Nanobody substitutions against a Rhodanobacter DUF7673 protein

The target is a DUF7673 domain-containing protein from Rhodanobacter: MAIPDLSVIISAPAEHDPTQPTPEELAAMHHLAEVALGNSGQASRCANFLLAWADADSFGAYDPTDIWACDPTVIRDTVTVFGLIARVSECPELLDPTIRDELAAIATKWRR

The starting nanobody binder, numbered sequentially along its chain, is: EVQLVESGGGLVQAGGSLRLSCVASGITELSDKLAWYRQPPGNERDWVATISYGVTRYADSVKGRFTVSRDNAKNTLYLQMNSLEPEDTATYYCWDKARRIWGQGTLVTVSS

Structure prediction before any mutation:
Amino acid sequence: MAIPDLSVIISAPAEHDPTQPTPEELAAMHHLAEVALGNSGQASRCANFLLAWADADSFGAYDPTDIWACDPTVIRDTVTVFGLIARVSECPELLDPTIRDELAAIATKWRR
Amino acid sequence: EVQLVESGGGLVQAGGSLRLSCVASGITELSDKLAWYRQPPGNERDWVATISYGVTRYADSVKGRFTVSRDNAKNTLYLQMNSLEPEDTATYYCWDKARRIWGQGTLVTVSS
């Protein structure tokens, strides 16, 4: 199993507006949301991550060791999104309004 | 540029009801992380209720009497307050947590 390239987690492309998500970061957000709406144990771990970013006061904190039980593509996307969170310090719906219906569905599914 | 404006406050007798509204000015929609706080005279601002991605939470002192809700079509946050008590007397503020903006407040006075 390949170890993720750490240089990807720290940077956005130099010519990219650093206050905005990259296409790769947006794709990662939506892939994690799609996984979270599934029914596996990996689904609940993706949900924990996204909901903690959305509102940890309402939905609980994230245990970073959850990624130990995830497939490599989910691990990569989680690391990608955490890099986005570190870089821009904004809530997910303010970065990409199209995520808000998915987050509401995830919240209903995993916190009821 | 974006301002929150509360309305619906006033004088009411104990046991009565009021509905507070909060709207965002301009073209920006309210976020998915919204709350009501209140500041009783001479006291600190206290949390009352939260609606976060459709999931509601309430302070123990208001559970069963207050209902927070959101009308997306009208871009309006509501607080329905029933069975009001003199202890509910306060200036009520809406809070958009994602945008980190407060409203100006609306005064609710509950007479015995």

All structures here are predicted, and all binding outcomes are computed from them rather than measured.

1. Q: Binder V55, in CDR2, rests against target F59 and A107. Is V55F predicted to strengthen the binder's hold? A: No, predicted binding stays roughly where it was. The ring also reaches target T108 and R111, but binder S52 loses touch with F59, which may offset the gain. Valine stays.

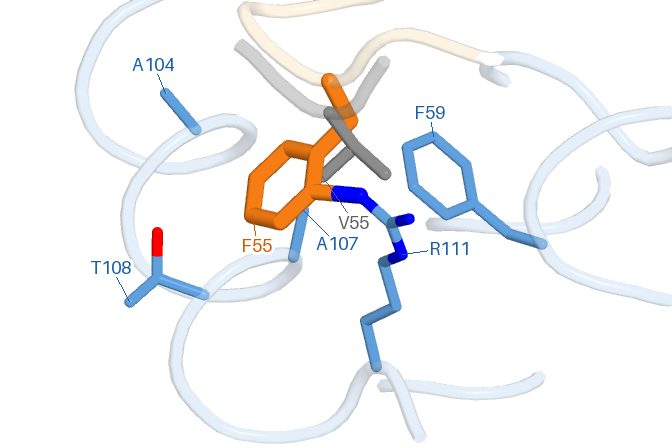
V55F beside target F59, A107, T108 and R111, with the old side chain gray, the new one orange and target residues blue. Dashes in these pictures mark polar contacts in a single prediction; a bond that most other predictions lack is treated as absent in the text.

2. Q: Binder T28, in CDR1, makes no lasting contact with the target. Is predicted binding worse or better with T28S? A: Neither; it is about the same. Serine makes no lasting contact either, so the missing methyl group probably matters little. Threonine stays.

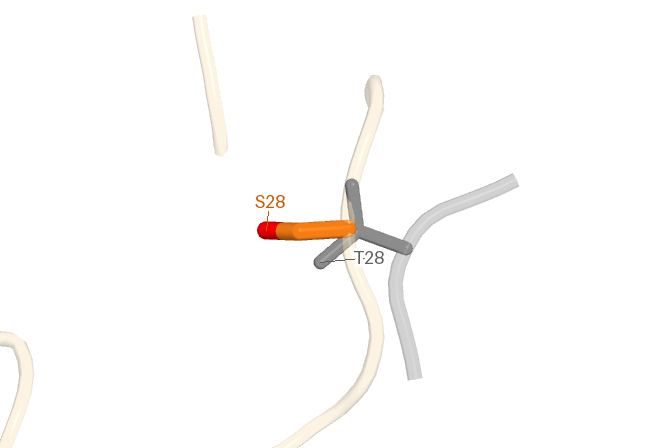
T28S, with no target residue close enough to be drawn.

3. Q: Binder Y53, in CDR2, lies against target A54, E93 and L103 and hydrogen-bonds to E93. Does Y53M undermine the modelled binding? A: Yes, it does. The mutant cannot be placed reliably on the target. Flexible methionine has neither a flat ring nor a hydroxyl, and this site may need both. Tyrosine stays.

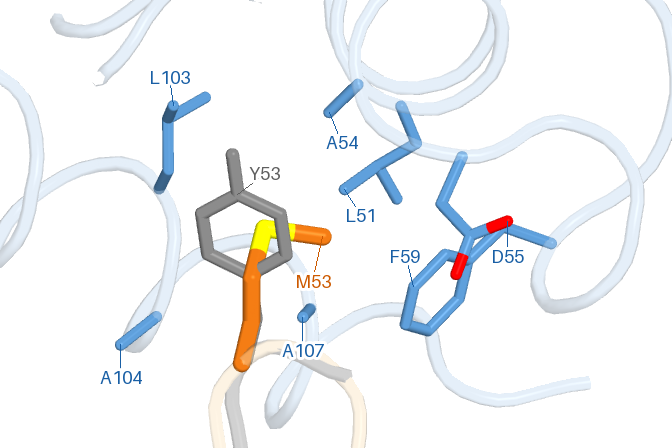
Y53M near target A54, F59, L103 and A104.

4. Q: Binder E29, in CDR1, forms a salt bridge with target R100. Is E29R expected to tighten binding? A: Yes, predicted binding strengthens, and this becomes the best design so far. R29 lies against target R100 despite their shared positive charge. Arginines can stack their flat ends, which may help, but the contacts do not clearly explain why this beats a salt bridge.

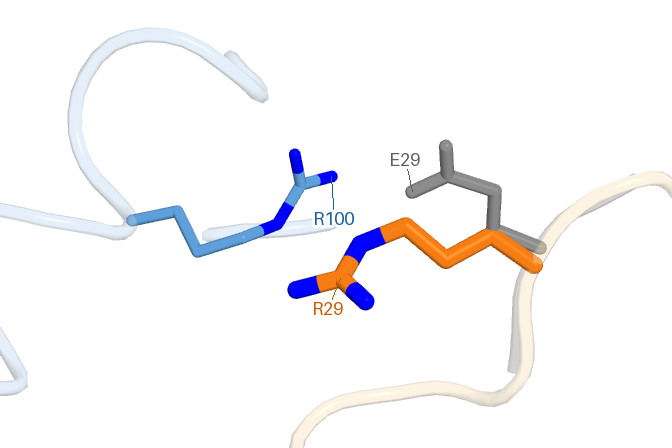
E29R beside target R100.

5. Q: Binder A98, in CDR3, touches target C91 and L94. Is computed binding worse or better with A98G? A: Neither; it is essentially unchanged. Glycine only grazes target E90, C91 and L94. The binder's own R100 gains a hydrogen bond to the target S89 backbone, while binder D32 loses its backbone bond to target E93, so gains and losses may cancel. Alanine stays.

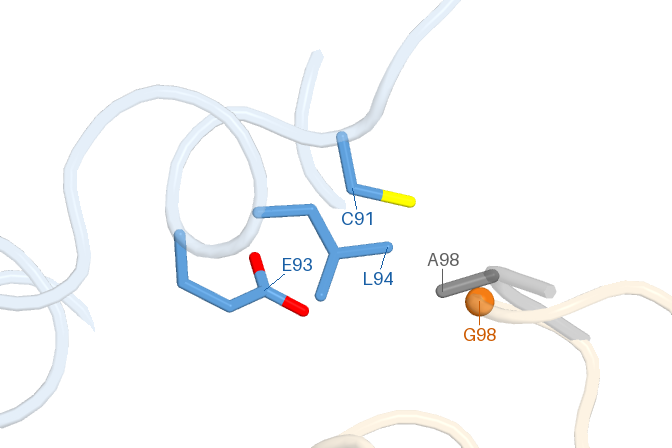
A98G near target C91, E93 and L94.

6. Q: Binder K97, in CDR3, forms salt bridges with target D55 and D57. Does K97I undermine what the best design so far does well? A: Yes, predicted binding weakens. Isoleucine finds no stable contact, probably because it is too short and has no charge to offer these aspartates. Lysine stays.

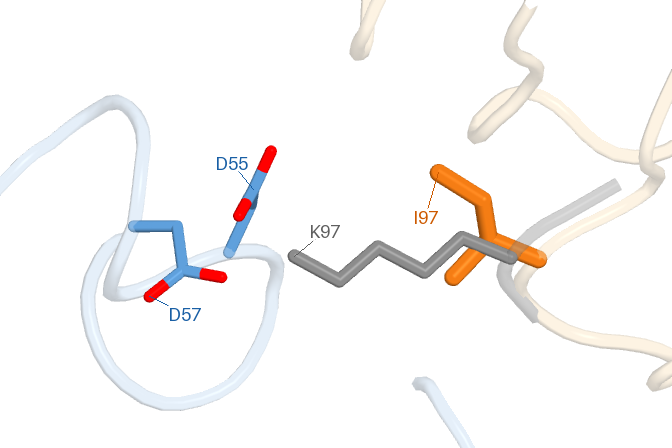
K97I near target D55 and D57.

7. Q: In CDR2, binder S52 hydrogen-bonds to target D55 and S58 and touches F59, while binder R57 touches and hydrogen-bonds to S58. Do S52Q and R57T together strengthen the predicted hold? A: No, it gets far weaker, and the mutant is dropped. No dependable placement emerges. Glutamine may crowd the serine's site and threonine may fall short of S58, but their effects cannot be separated.

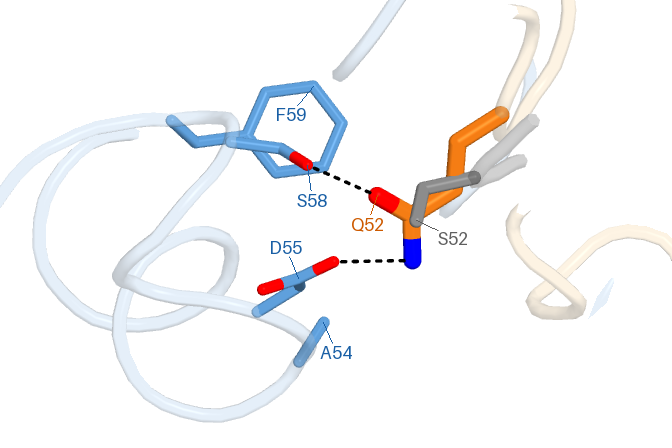
S52Q near target A54, D55, S58 and F59.

8. Q: Binder S52 still has its hydrogen bonds to target D55 and S58. Is predicted binding worse or better with S52L alone? A: Worse, so serine stays. Leucine touches target F59 but cannot form those bonds. Binder Y37 and W47 gain contacts with the target while R29 and D32 lose some, suggesting that the bulkier side chain shifts the whole binder.

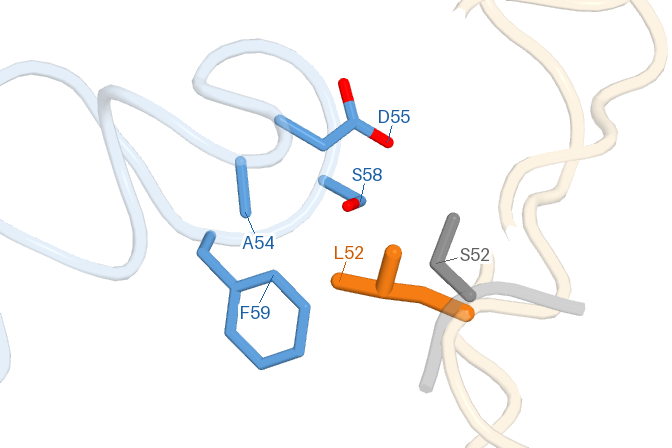
S52L near target A54, D55, S58 and F59.

9. Q: Binder D32, in CDR1, forms a salt bridge with target R100 and a backbone hydrogen bond to the like-charged E93. Binder Y53 rests on target A54, E93, L103 and A104. Do D32K and Y53H undermine the modelled binding? A: Yes, severely, and neither is kept. The mutant has no trustworthy position on the target. Lysine may be repelled by target R100, and histidine may cover the hydrophobic patch poorly; either could be responsible.

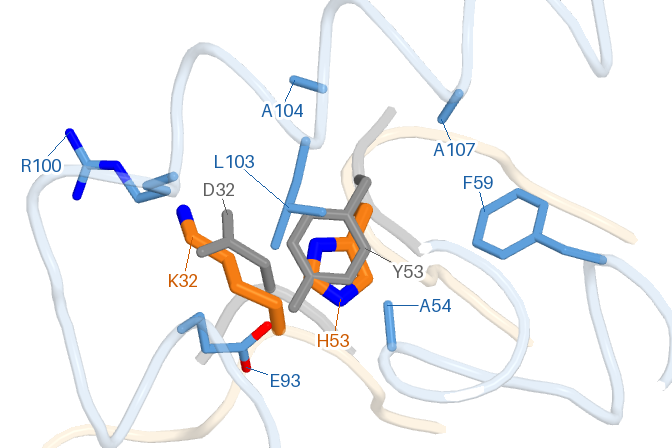
Y53H and D32K near target A54, E93, R100 and L103.

10. Q: Binder Y53 covers the patch around target A54 and L103, and binder R99, in CDR3, touches target L94. Are Y53W and R99H predicted to strengthen binding? A: No, predicted binding weakens, and both are dropped. Tryptophan additionally reaches target F59 and R100, and histidine still touches L94, but binder R29 and D32 lose contacts. The larger ring may displace CDR1, though histidine could contribute to the decline.

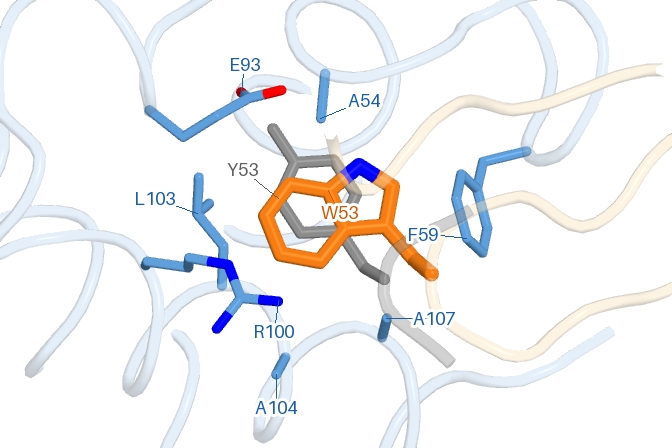
Y53W near target A54, F59, E93, R100, L103 and A104.

11. Q: Binder D32 pairs with target R100 but holds its negative charge close to target E93. Is computed binding worse or better with D32S? A: Far better, and this is now the best design so far. Serine keeps the backbone hydrogen bond to E93 and adds one through its side chain. Turning a repulsion into a hydrogen bond apparently outweighs the lost salt bridge.

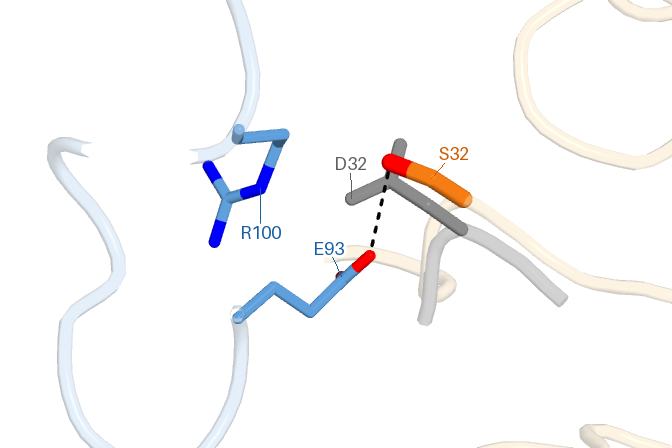
D32S beside target E93 and R100.

12. Q: Binder R57 now simply leans on target S58. Does R57K undermine the predicted binding? A: No, it keeps pace. Lysine holds that contact and hydrogen-bonds to the S58 backbone, while binder K97 loses its salt bridge to target D57. The two long, positive side chains seem about equally suitable, and arginine stays.

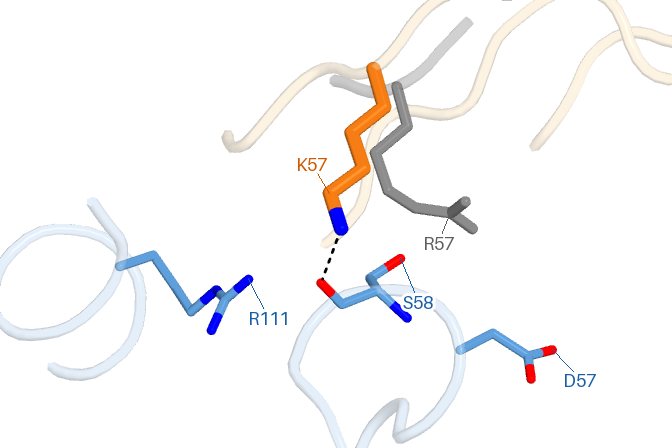
R57K near target D57, S58 and R111.

13. Q: Binder Y53 now contacts target A54, F59, L103 and A104 and hydrogen-bonds to E93, while binder R99 only brushes target L94. Do Y53A and R99D strengthen the modelled hold? A: No, it gets far weaker, and both are dropped. No reliable bound arrangement is found. Losing the ring probably leaves a gap, and aspartate adds negative charge near an acidic surface, but neither is tested alone.

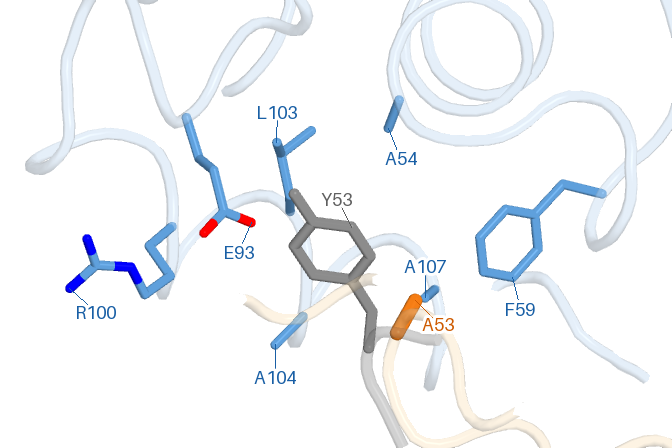
Y53A, laid onto the earlier design's pose, near target A54, F59, E93 and L103.

14. Q: Binder R29 lies against target R100, and binder Y53 offers its hydroxyl to target E93. Is predicted binding worse or better with R29Y and Y53F? A: Worse, so neither is kept. Y29 has no persistent target contact, and F53 keeps the hydrophobic contacts but cannot hydrogen-bond to E93. Either loss could account for the result.

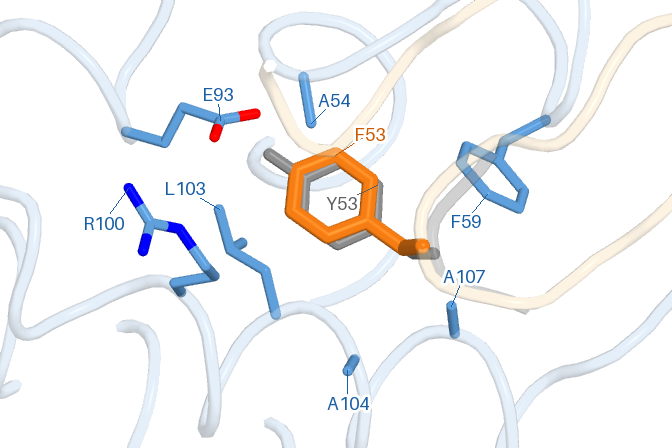
Y53F near target A54, F59, E93, L103 and A104.

15. Q: Binder R29 touches target R100, and binder A98 touches target L94. Do R29K and A98L undermine the computed binding? A: Yes, greatly, and both are dropped. Lysine makes no lasting contact. Leucine spreads over target C91, E93 and L94, while binder S32 loses its backbone bond to E93 and binder K33 leaves C91. Crowding by leucine, the loss of arginine, or both may be the cause.

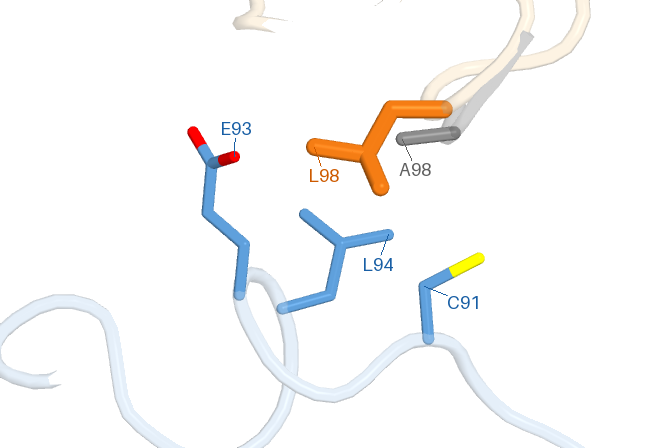
A98L near target C91, E93 and L94.

16. Q: Binder S32 and Y53 both hydrogen-bond to target E93, and Y53 also covers the neighboring hydrophobic patch. Are S32N and Y53Q expected to strengthen binding? A: No, predicted binding is far weaker, and neither is kept. The mutant cannot be positioned with any certainty. Both amides can donate hydrogen bonds, but asparagine may fit less well than serine, and glutamine lacks a ring.

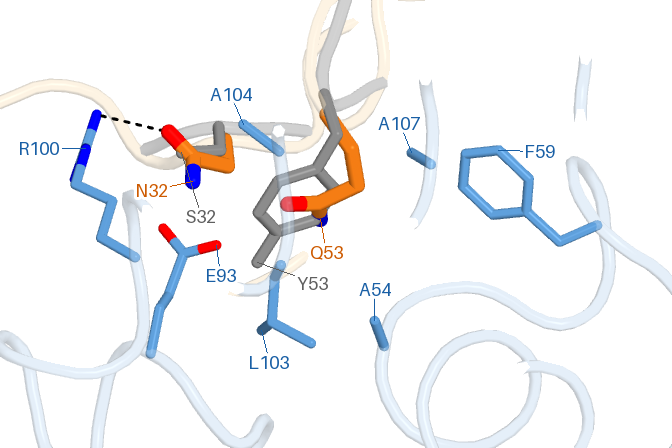
Y53Q and S32N near target A54, E93, R100 and L103.

17. Q: Binder Y53 combines ring contacts with a hydrogen bond to target E93. Is predicted binding worse or better with Y53F alone? A: Worse, so tyrosine stays. Phenylalanine still touches target A54, F59, L103 and A104, and only the bond to E93 disappears. This points to the hydroxyl itself, and suggests that Y53F could explain the decline in mutant 14 without R29Y.

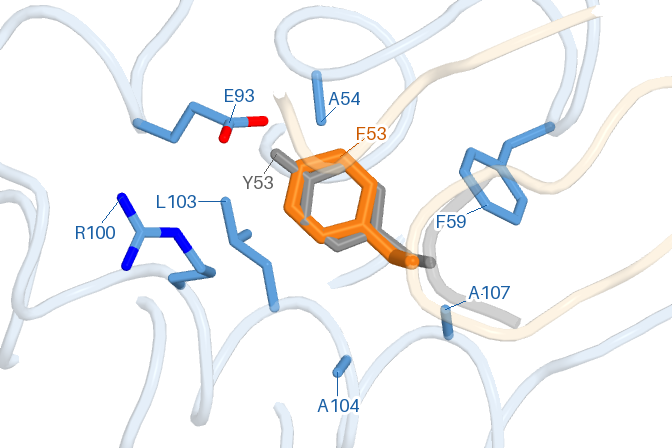
Y53F near target A54, F59, E93, L103 and A104.

18. Q: Binder V55 now touches only target F59, and binder R57 only target S58. Do V55I and R57F undermine the modelled binding? A: No, they build on it, giving a new best design so far. Isoleucine reaches target F59, A107 and R111, and phenylalanine lies against S58 and F59. Binder K97 trades its salt bridge with target D57 for a hydrogen bond to S58. Fuller hydrophobic cover around F59 is the likely benefit, though neither substitution can be credited alone.

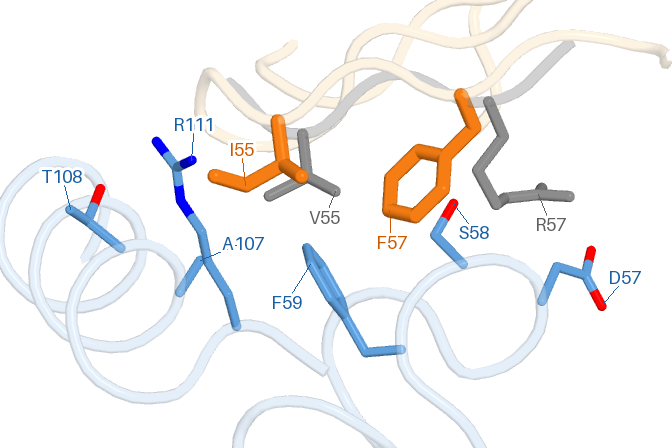
V55I and R57F near target S58, F59, A107 and R111.

19. Q: Binder I55 and F57 share target F59, with I55 also touching A107 and R111, and F57 touching S58. Do I55R and F57L strengthen the predicted hold? A: No, it weakens, and both are dropped. Arginine keeps F59 and hydrogen-bonds to the S58 backbone but leaves A107 and R111, while leucine touches only S58. Together they probably undo some of the hydrophobic cover.

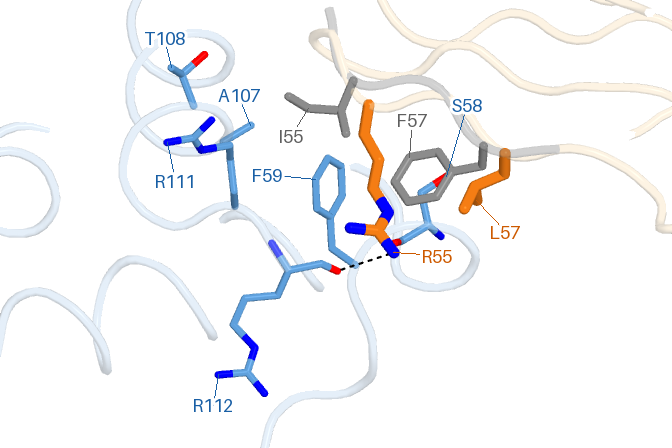
I55R and F57L near target S58, F59, A107 and R111.

The best design overall is mutant 18, which carries E29R, D32S, V55I and R57F and is predicted to bind far better than the start: EVQLVESGGGLVQAGGSLRLSCVASGITRLSSKLAWYRQPPGNERDWVATISYGITFYADSVKGRFTVSRDNAKNTLYLQMNSLEPEDTATYYCWDKARRIWGQGTLVTVSS

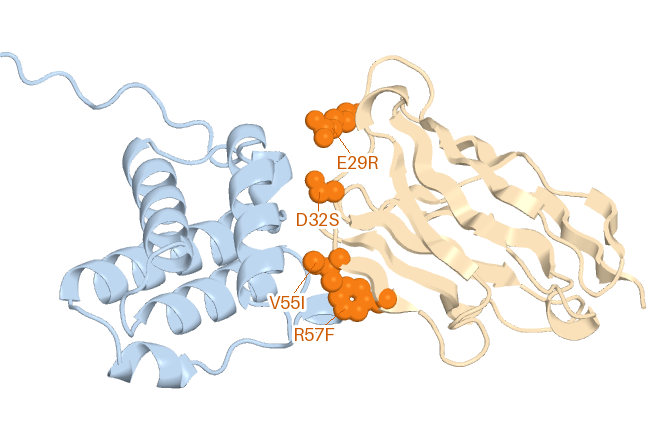
The whole final complex, with the target pale blue, the binder pale orange and side chains that differ from the start as orange spheres.

The predictions favor a binder that gives target E93 neutral hydrogen-bond donors: serine at binder position 32 and tyrosine at 53, whose ring also covers target A54, L103 and A104. Target D55 suits a small polar residue at binder 52 and a positive lysine at 97. Around target F59, isoleucine at binder 55 and phenylalanine at 57 are favored as a pair. Arginine at binder 29 is preferred to glutamate, for unclear reasons. Binder K33, never varied, contacts target A54, D55 and C91, and a small residue at binder 98 suffices beside target L94.

The predictions argue against negative charge next to target E93, bulk at binder 52, a hydrophobic replacement for binder K97, and any tested departure from binder Y53, even the removal of just its hydroxyl.